# A nanobody against a Nonomuraea anti-sigma regulatory factor

The starting design is a 120-residue nanobody whose three CDRs settle over a largely helical patch of its target, an anti-sigma regulatory factor (Ser/Thr protein kinase) from Nonomuraea. All structures here are models, and every verdict on binding is a prediction drawn from them, not a measurement.

Target: MKTLRFRLPDLPQVRQFVEEGARGAGMPEEAIADFVIAVNEVATNAVTHGTTDGQVRLWPDGDEIVVEVHDNGIWKPGPMPGSVGGMGLWVARMLALDLSLRVGDHGSTVVMRFQGKG

Starting binder: QVQLQESGGGLVQPGGSLRLSCTASESLYSFLAMGWYRQISGKERELVARIRLRISRTDYSDSVKGRFTITRDNTKNTVYLQMNSLKRGDTAVYYCNALSYTGGKLTDIWGQGTQVTVSS

In silico complex, binder last:
């Protein structure tokens, strides 16, 4: 299990971090590309909605890989679900087995699940 | 540019069946998802059925679960919507949709629409 704190300029490092974590957990190479796309969209969303700081965590859970992206700045809810403000999560919803969002007083957490070993 | 060719609509009696087809001008592996939306007269376009192509999962609206089945044929770059037990409330224009993610841009690609009319 590994954790990375990041800001907007660190998104390339986020991509490398989750790519290495997925590979280390046995995710097939063809699935890693889609995984990185999904995490990049969520991570970008986390650091472009009025917040400056994000945190990504990655760990195996059985035959799945769980990724958690947390933003701990000032968060403002987007418009309606599926609106322009939610487009980044839409890509992730098409690629992840599951995506859940929790909104708290000091930020939000997106949790995603992906197939790990093939 | 990607094109979607739809077919299979028409007039059918309640309880009848139709199969819609949507053929893409390129490989289905180019898309995140494909499926159908419909527009019932006087209402907003709504999801009917979708395949999330990268993970091979299907999504159905509650109103069609158990009656409609979406499938894919990768060799023909085609998705199919089998519509069984059709009801008058299924009357709508059905639009094929493909969701592309290329160059960091998310793009909806729409077919021209196919009329399905359920009437006795």
């Amino acid at each position: 299990m590994k954790t990375l704190r990041f800001r907007l300029p660190d998104l390339p490092q986020v991509r490398q971090f989750v790519e290495e974590g997925a590979r280390g957990a046995g995710m097939p190479e063809e699935a890693i590309a889609d995984f990185v796309i999904a995490v990049n969209e969520v991570a970008t969303n986390a650091v472009t909605h009025g917040t400056t700081d994000g945190q990504v965590r990655l760990w195996p859970d059985g035959d799945e890989i769980v990724v958690e992206v947390h933003d701990n700045g000032i968060w403002k809810p987007g418009p309606m679900p599926g609106s322009v403000g939610g487009m980044g999560l839409w890509v992730a919803r098409m690629l992840a087995l599951d995506l859940s969002l929790r909104v708290g007083d000091h930020g939000s957490t997106v949790v995603m699940r992906f197939q790990g070993k093939g | 540019q990607v094109q979607l060719q739809e077919s299979g609509g028409g007039l059918v009696q309640p309880g009848g069946s139709l199969r819609l087809s949507c053929t893409a001008s390129e490989s289905l592996y180019s898309f995140l998802a494909m499926g159908w939306y419909r527009q019932i007269s006087g209402k907003e376009r709504e999801l009917v059925a979708r395949i999330r192509l990268r993970i091979s999962r299907t999504d159905y609206s509650d109103s069609v679960k158990g009656r409609f089945t979406i499938t894919r044929d990768n060799t023909k770059n085609t998705v199919y919507l089998q519509m069984n037990s059709l009801k008058r409330g299924d009357t709508a224009v059905y639009y094929c949709n493909a969701l592309s993610y290329t160059g960091g841009k998310l793009t909806d690609i729409w077919g021209q629409g196919t009329q399905v009319t359920v009437s006795s």

Numbering runs sequentially along each chain, without an antibody scheme. The target's V91, M94 and L95 form the hydrophobic middle of the site, and binder L32 lies against all three. Binder R50, R52 and L99 also gather around M94, with R52 hydrogen bonding to the target backbone at R93 and A96. Nearby, binder I55 meets target L95 and L97, and binder L106 meets M87 and V91. Two target acids have partners: D34 forms a salt bridge with binder R54, and E41 a hydrogen bond with binder Y101.

Each variant alters the binder and is compared with the parent, the best design up to that point.

## 1. I55T

I55, in CDR2, rests against target L95 and L97. With threonine there, predicted affinity is far lower, and the binder cannot be placed reliably. A smaller, more polar side chain probably covers those leucines poorly.

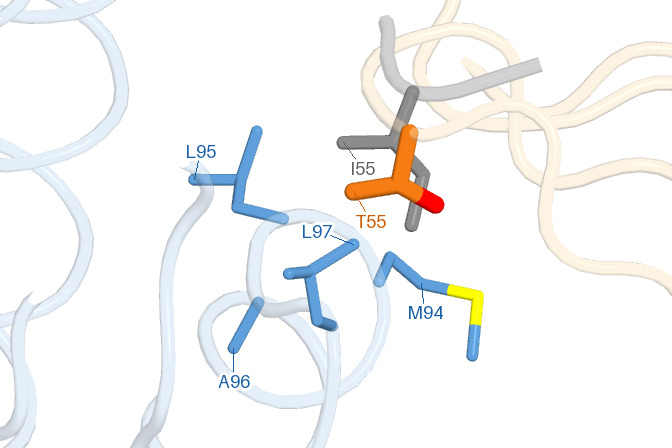
I55T, with the old side chain in gray, the new one in orange, and target M94, L95, A96 and L97 in blue. Only one of the repeated predictions is pictured each time, with dashes for its possible hydrogen bonds; the text counts only contacts that most of the models share.

## 2. R50M

Methionine replaces the CDR2 arginine that leans on target M94. The variant ranks far worse and has no dependable binding geometry. Methionine is also long and flexible, so arginine's charged tip or extra reach may matter.

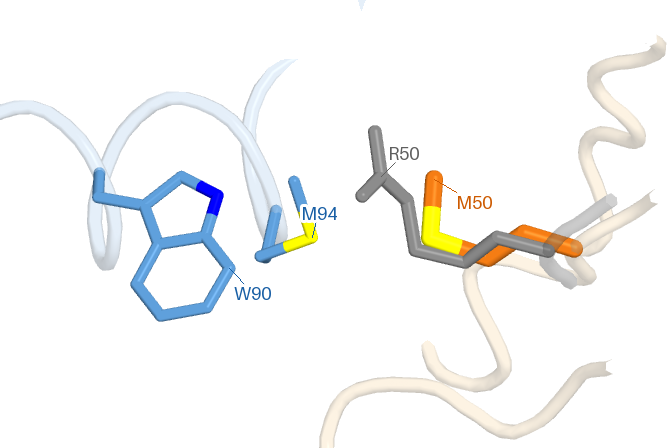
R50M beside target W90 and M94.

## 3. R54Y

R54, in CDR2, pairs with target D34 and lies along L95. Tyrosine is computed to be strongly unfavorable, leaving the binder's position uncertain. The likely cost is the salt bridge, which a neutral ring cannot supply.

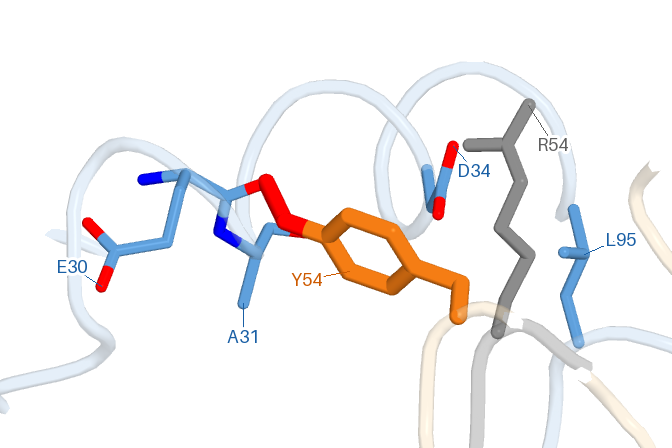
R54Y with target E30, A31, D34 and L95.

## 4. R50Q

Here glutamine takes the place of R50 against target M94. Predicted affinity is much lower, and no convincing complex emerges. A neutral polar group apparently stands in for arginine no better than methionine does.

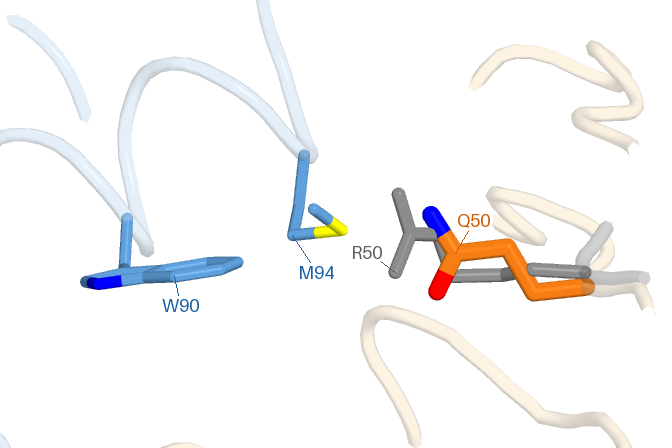
R50Q next to target W90 and M94.

## 5. Y29S

Y29, in CDR1, makes no consistent contact with the target. The serine variant ranks better and becomes the parent. Serine has no regular partner either, so the contacts do not explain the gain, though an effect on loop shape is possible.

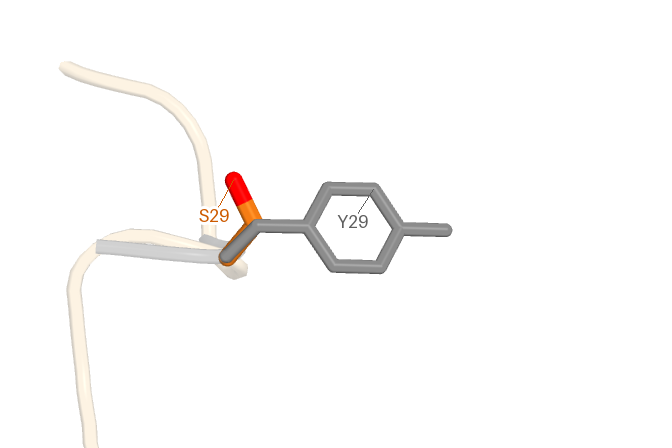
Y29S, with no target residue near enough to draw.

## 6. R57S

R57, in CDR2, only grazes target L97. Shortening it to serine gives far lower predicted affinity and no trustworthy placement. Such a light contact hardly accounts for this; the arginine might support the loop or contribute through its charge.

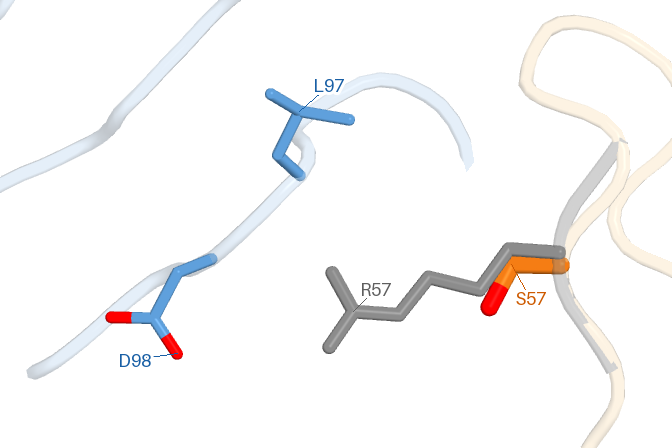
R57S near target L97 and D98.

## 7. A33Y, R50T and R57E

In the parent, A33 of CDR1 brushes target M94, R50 lies against W90 and M94, and R57 skims L97. Together the substitutions rank worse.

The binder docks differently. Y33 hydrogen bonds to target D34 and meets I37 and V91, while T50 and E57 find no lasting partners. The new contacts seem not to repay what is lost, but the blame cannot be divided.

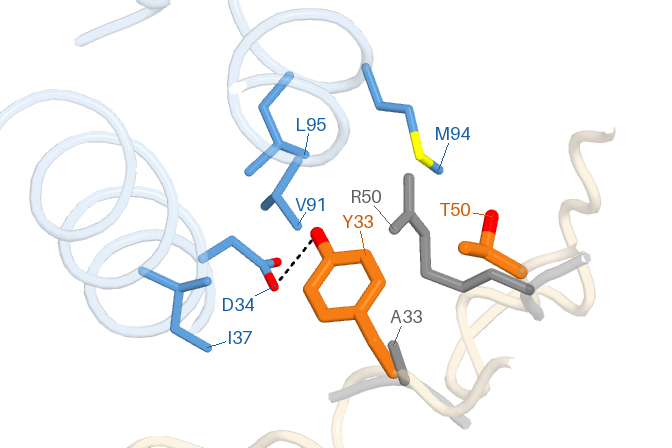
A33Y and R50T, with the old binder overlaid on the new pose, near target D34, I37, V91, M94 and L95.

## 8. L106F

L106, in CDR3, sits against target W90 and V91 in this parent. Phenylalanine is computed to be highly unfavorable, and the complex is left poorly defined. Both residues are hydrophobic, so the broad, rigid ring is plausibly a poor match in shape.

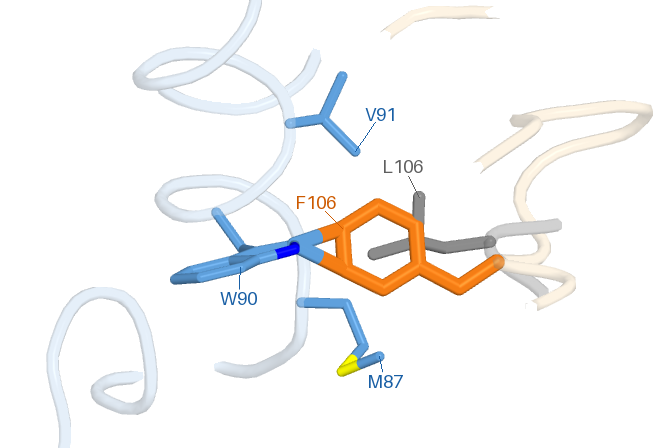
L106F among target M87, W90 and V91.

## 9. R50F, R54M and Y101T

R50 touches target W90 and M94, and R54 engages D34 and L95. Y101, in CDR3, covers target I37 and V91 and hydrogen bonds to E41. Replacing all three makes predicted affinity far lower, with no secure docking arrangement. Losing two positive charges and an aromatic contact offers several possible causes, none isolated here.

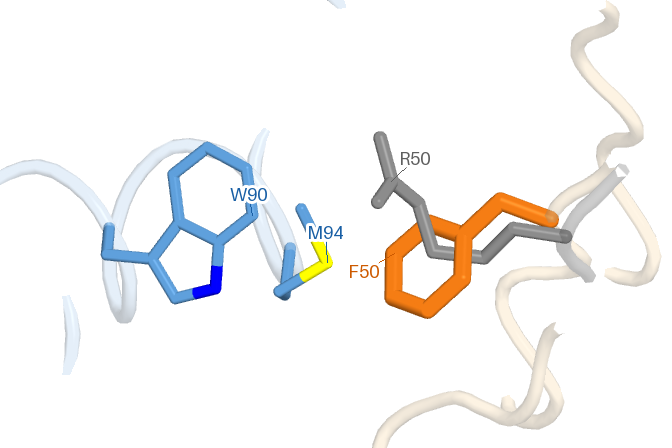
R50F, with the variant overlaid on the earlier design's pose, beside target W90 and M94.

## 10. A33G, S56N and D108S

A33 makes glancing contact with target M94, while S56 in CDR2 and D108 in CDR3 have no stable partners. The combination is computed to be favorable, and all three join Y29S in the parent.

G33 still just reaches M94, and N56 and S108 make no sustained contact. Elsewhere, binder L32 gains target V91 and loses L95, and binder L106 loses W90. A subtle resettling of the loops may be responsible, but no single substitution can take the credit.

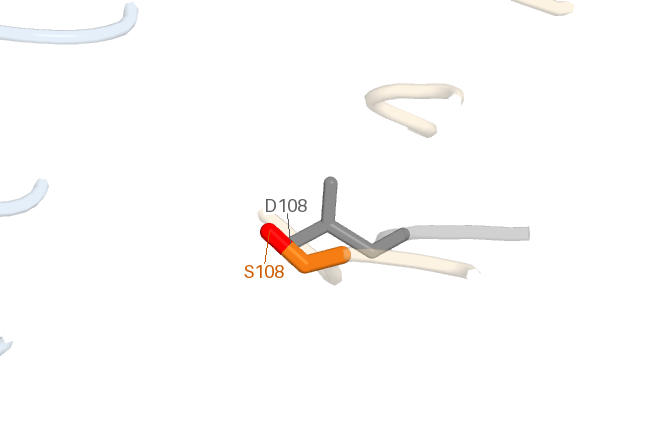
D108S, with no target residue within drawing range.

## 11. R54S, R57Q and Y101W

R54 holds its salt bridge to target D34 and touches L95, R57 grazes L97, and Y101 spans I37 and V91 while bonding to E41. This variant ranks far worse, and its orientation on the target is unresolved. Replacing either arginine alone has already been costly, so the result says little about tryptophan itself.

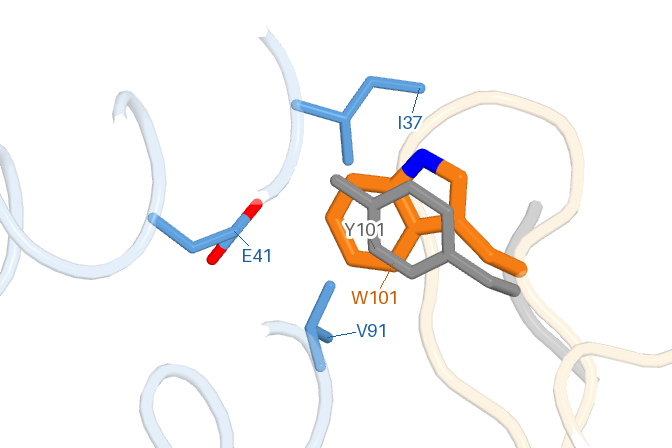
Y101W, with the variant superimposed on the earlier design's pose, near target I37, E41 and V91.

## 12. F31I

F31, in CDR1, has no persistent contact with the target. Predicted affinity is higher with isoleucine, and the substitution is carried forward.

I31 makes no steady contact either, but binder L106 regains target W90 and binder S108 now meets P81. The benefit therefore looks indirect, perhaps passed from CDR1 to the way CDR3 is seated.

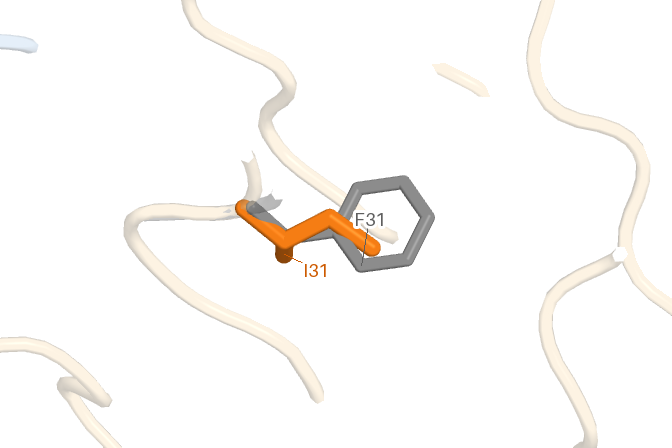
F31I, with no target residue close enough to show.

## 13. I55Y, L99I and L106Y

I55 covers target L95 and L97. In CDR3, L99 touches target P81 and M94, and L106 touches M87, W90 and V91. The set is computed to be strongly unfavorable.

Y55 turns to hydrogen bond with target D34, I99 adds M87 and W90, and Y106 lies against I37 and V91. Binder R57 and N97 gain contact with target L97 and P81, respectively. However, binder L32 loses V91, R54 loses L95, R52 loses its backbone bond to R93, and R50 approaches that same positively charged target residue. Disturbed central contacts and charge repulsion probably outweigh the additions.

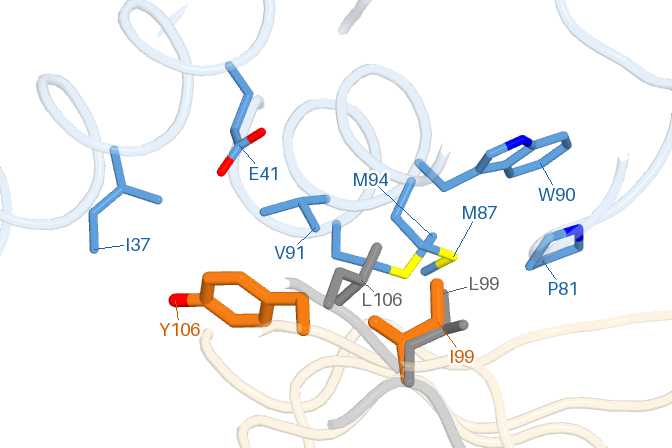
L99I and L106Y with target I37, E41, P81, M87, W90, V91 and M94.

## 14. L32V

L32, in CDR1, spans target V91, M94 and L95. Valine ranks worse. It retains only M94, which suggests that it is too short to reach across the hydrophobic patch.

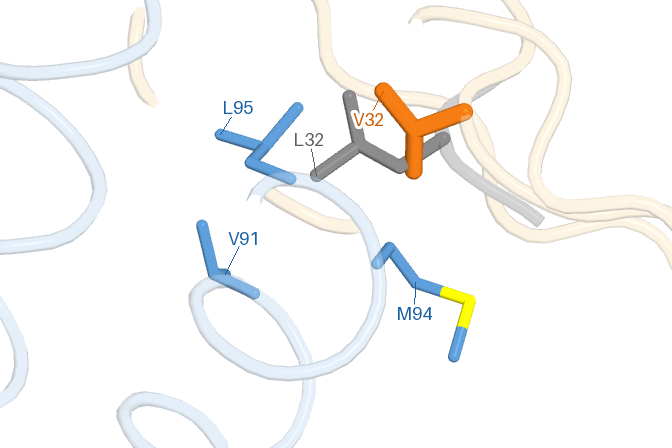
L32V facing target V91, M94 and L95.

## 15. I55Y

Tyrosine now replaces I55 on its own, over target L95 and L97. Predicted affinity is far lower.

Y55 keeps both leucines, adds A96 and hydrogen bonds to the L95 backbone. Binder R57, N97 and L99 also gain target L97, P81 and W90, respectively. These contacts do not explain the loss, although accommodating the ring might strain the fit.

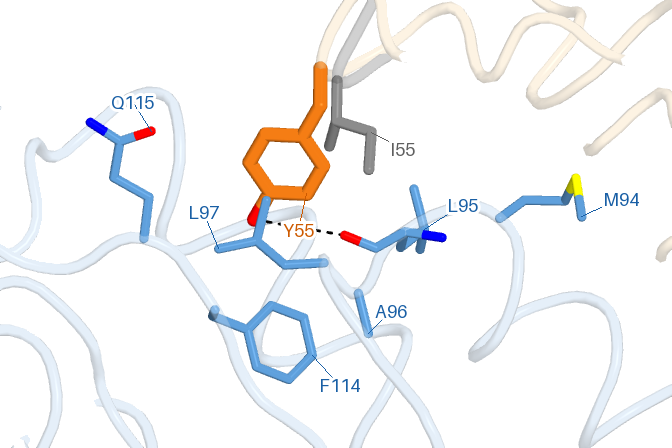
I55Y with target M94, L95, A96, L97, F114 and Q115.

## 16. L32Y

This substitution puts a ring where L32 meets target V91, M94 and L95. It is computed to be unfavorable. Tyrosine holds M94 and L95 but gives up V91. Since a smaller and a larger residue both lose coverage, leucine's shape appears to suit the patch.

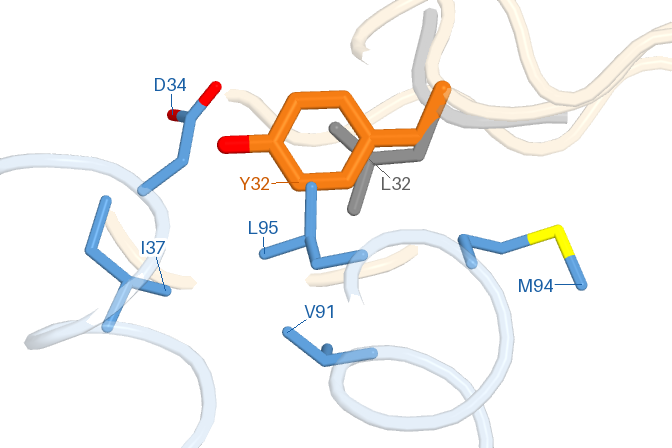
L32Y near target D34, I37, V91, M94 and L95.

## 17. R50Y, R52L and I55L

R50 and R52 both touch target M94, R52 bonds to the backbone of R93 and A96, and I55 covers L95 and L97. The variant ranks far worse than the parent.

The binder shifts, with Y50 on target W90, L52 on M94 and L95, and L55 on L95 alone. Binder R57 now contacts M94 and bonds to its backbone, and binder D59 bonds to W90. Meanwhile binder L32 loses V91 and M94, and framework R45 loses target M80. Leucine's side chain cannot make R52's hydrogen bonds, which may contribute to the slip, though that substitution is not tested alone.

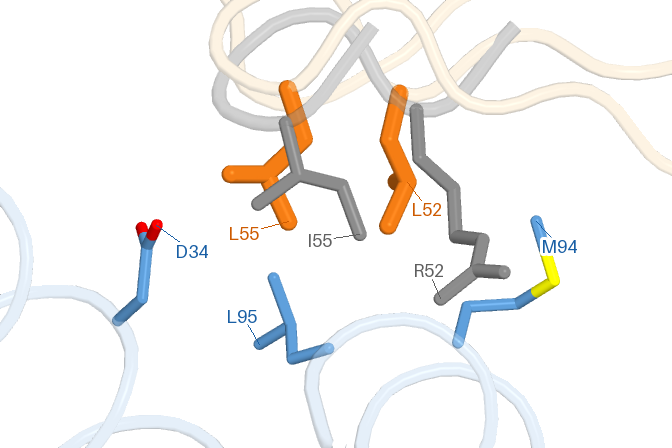
R52L and I55L, with the old binder overlaid on the new pose, beside target D34, M94 and L95.

## The resulting design

The best design is variant 12, which carries Y29S, F31I, A33G, S56N and D108S. It ranks far better than the start, and its interface is predicted with confidence.

Final binder: QVQLQESGGGLVQPGGSLRLSCTASESLSSILGMGWYRQISGKERELVARIRLRINRTDYSDSVKGRFTITRDNTKNTVYLQMNSLKRGDTAVYYCNALSYTGGKLTSIWGQGTQVTVSS

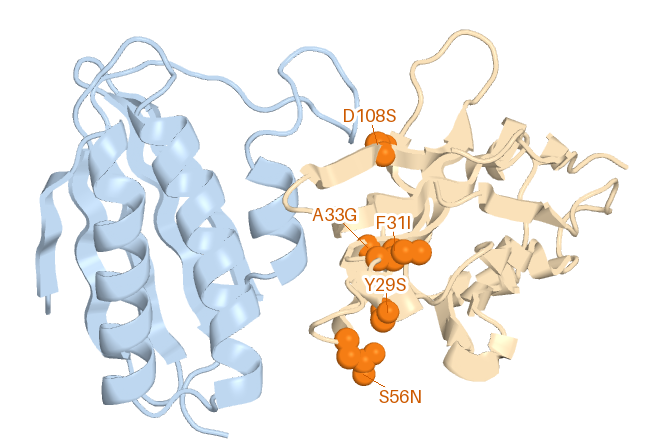
The whole final complex, with the target in pale blue, the binder in pale orange, and side chains that differ from the start as orange spheres.

## What this target wants from a binder

The predictions favor medium-sized aliphatic side chains over the target's hydrophobic surface: binder L32 across V91, M94 and L95, binder I55 on L95 and L97, and binder L106 on M87, W90 and V91. Binder L99 links target M94 to P81, and Y101 lays its ring over I37 and V91, although neither is varied alone. At the edge, binder Y37, R45 and S108 meet the target loop at M80 and P81.

They also favor keeping the CDR2 arginines: R50 against target M94, R52 bonded to the backbone at R93 and A96, R54 paired with D34, and R57 despite its light contact. The case for R52 rests mainly on its modeled hydrogen bonds.

The changes to avoid, by these predictions, are removing those arginines, shrinking binder L32 or I55, and putting aromatic rings at binder positions 32, 55 or 106, even when that adds contacts. The computed gains come from positions with little or no initial target contact, mostly through smaller side chains, with the main contact residues left in place.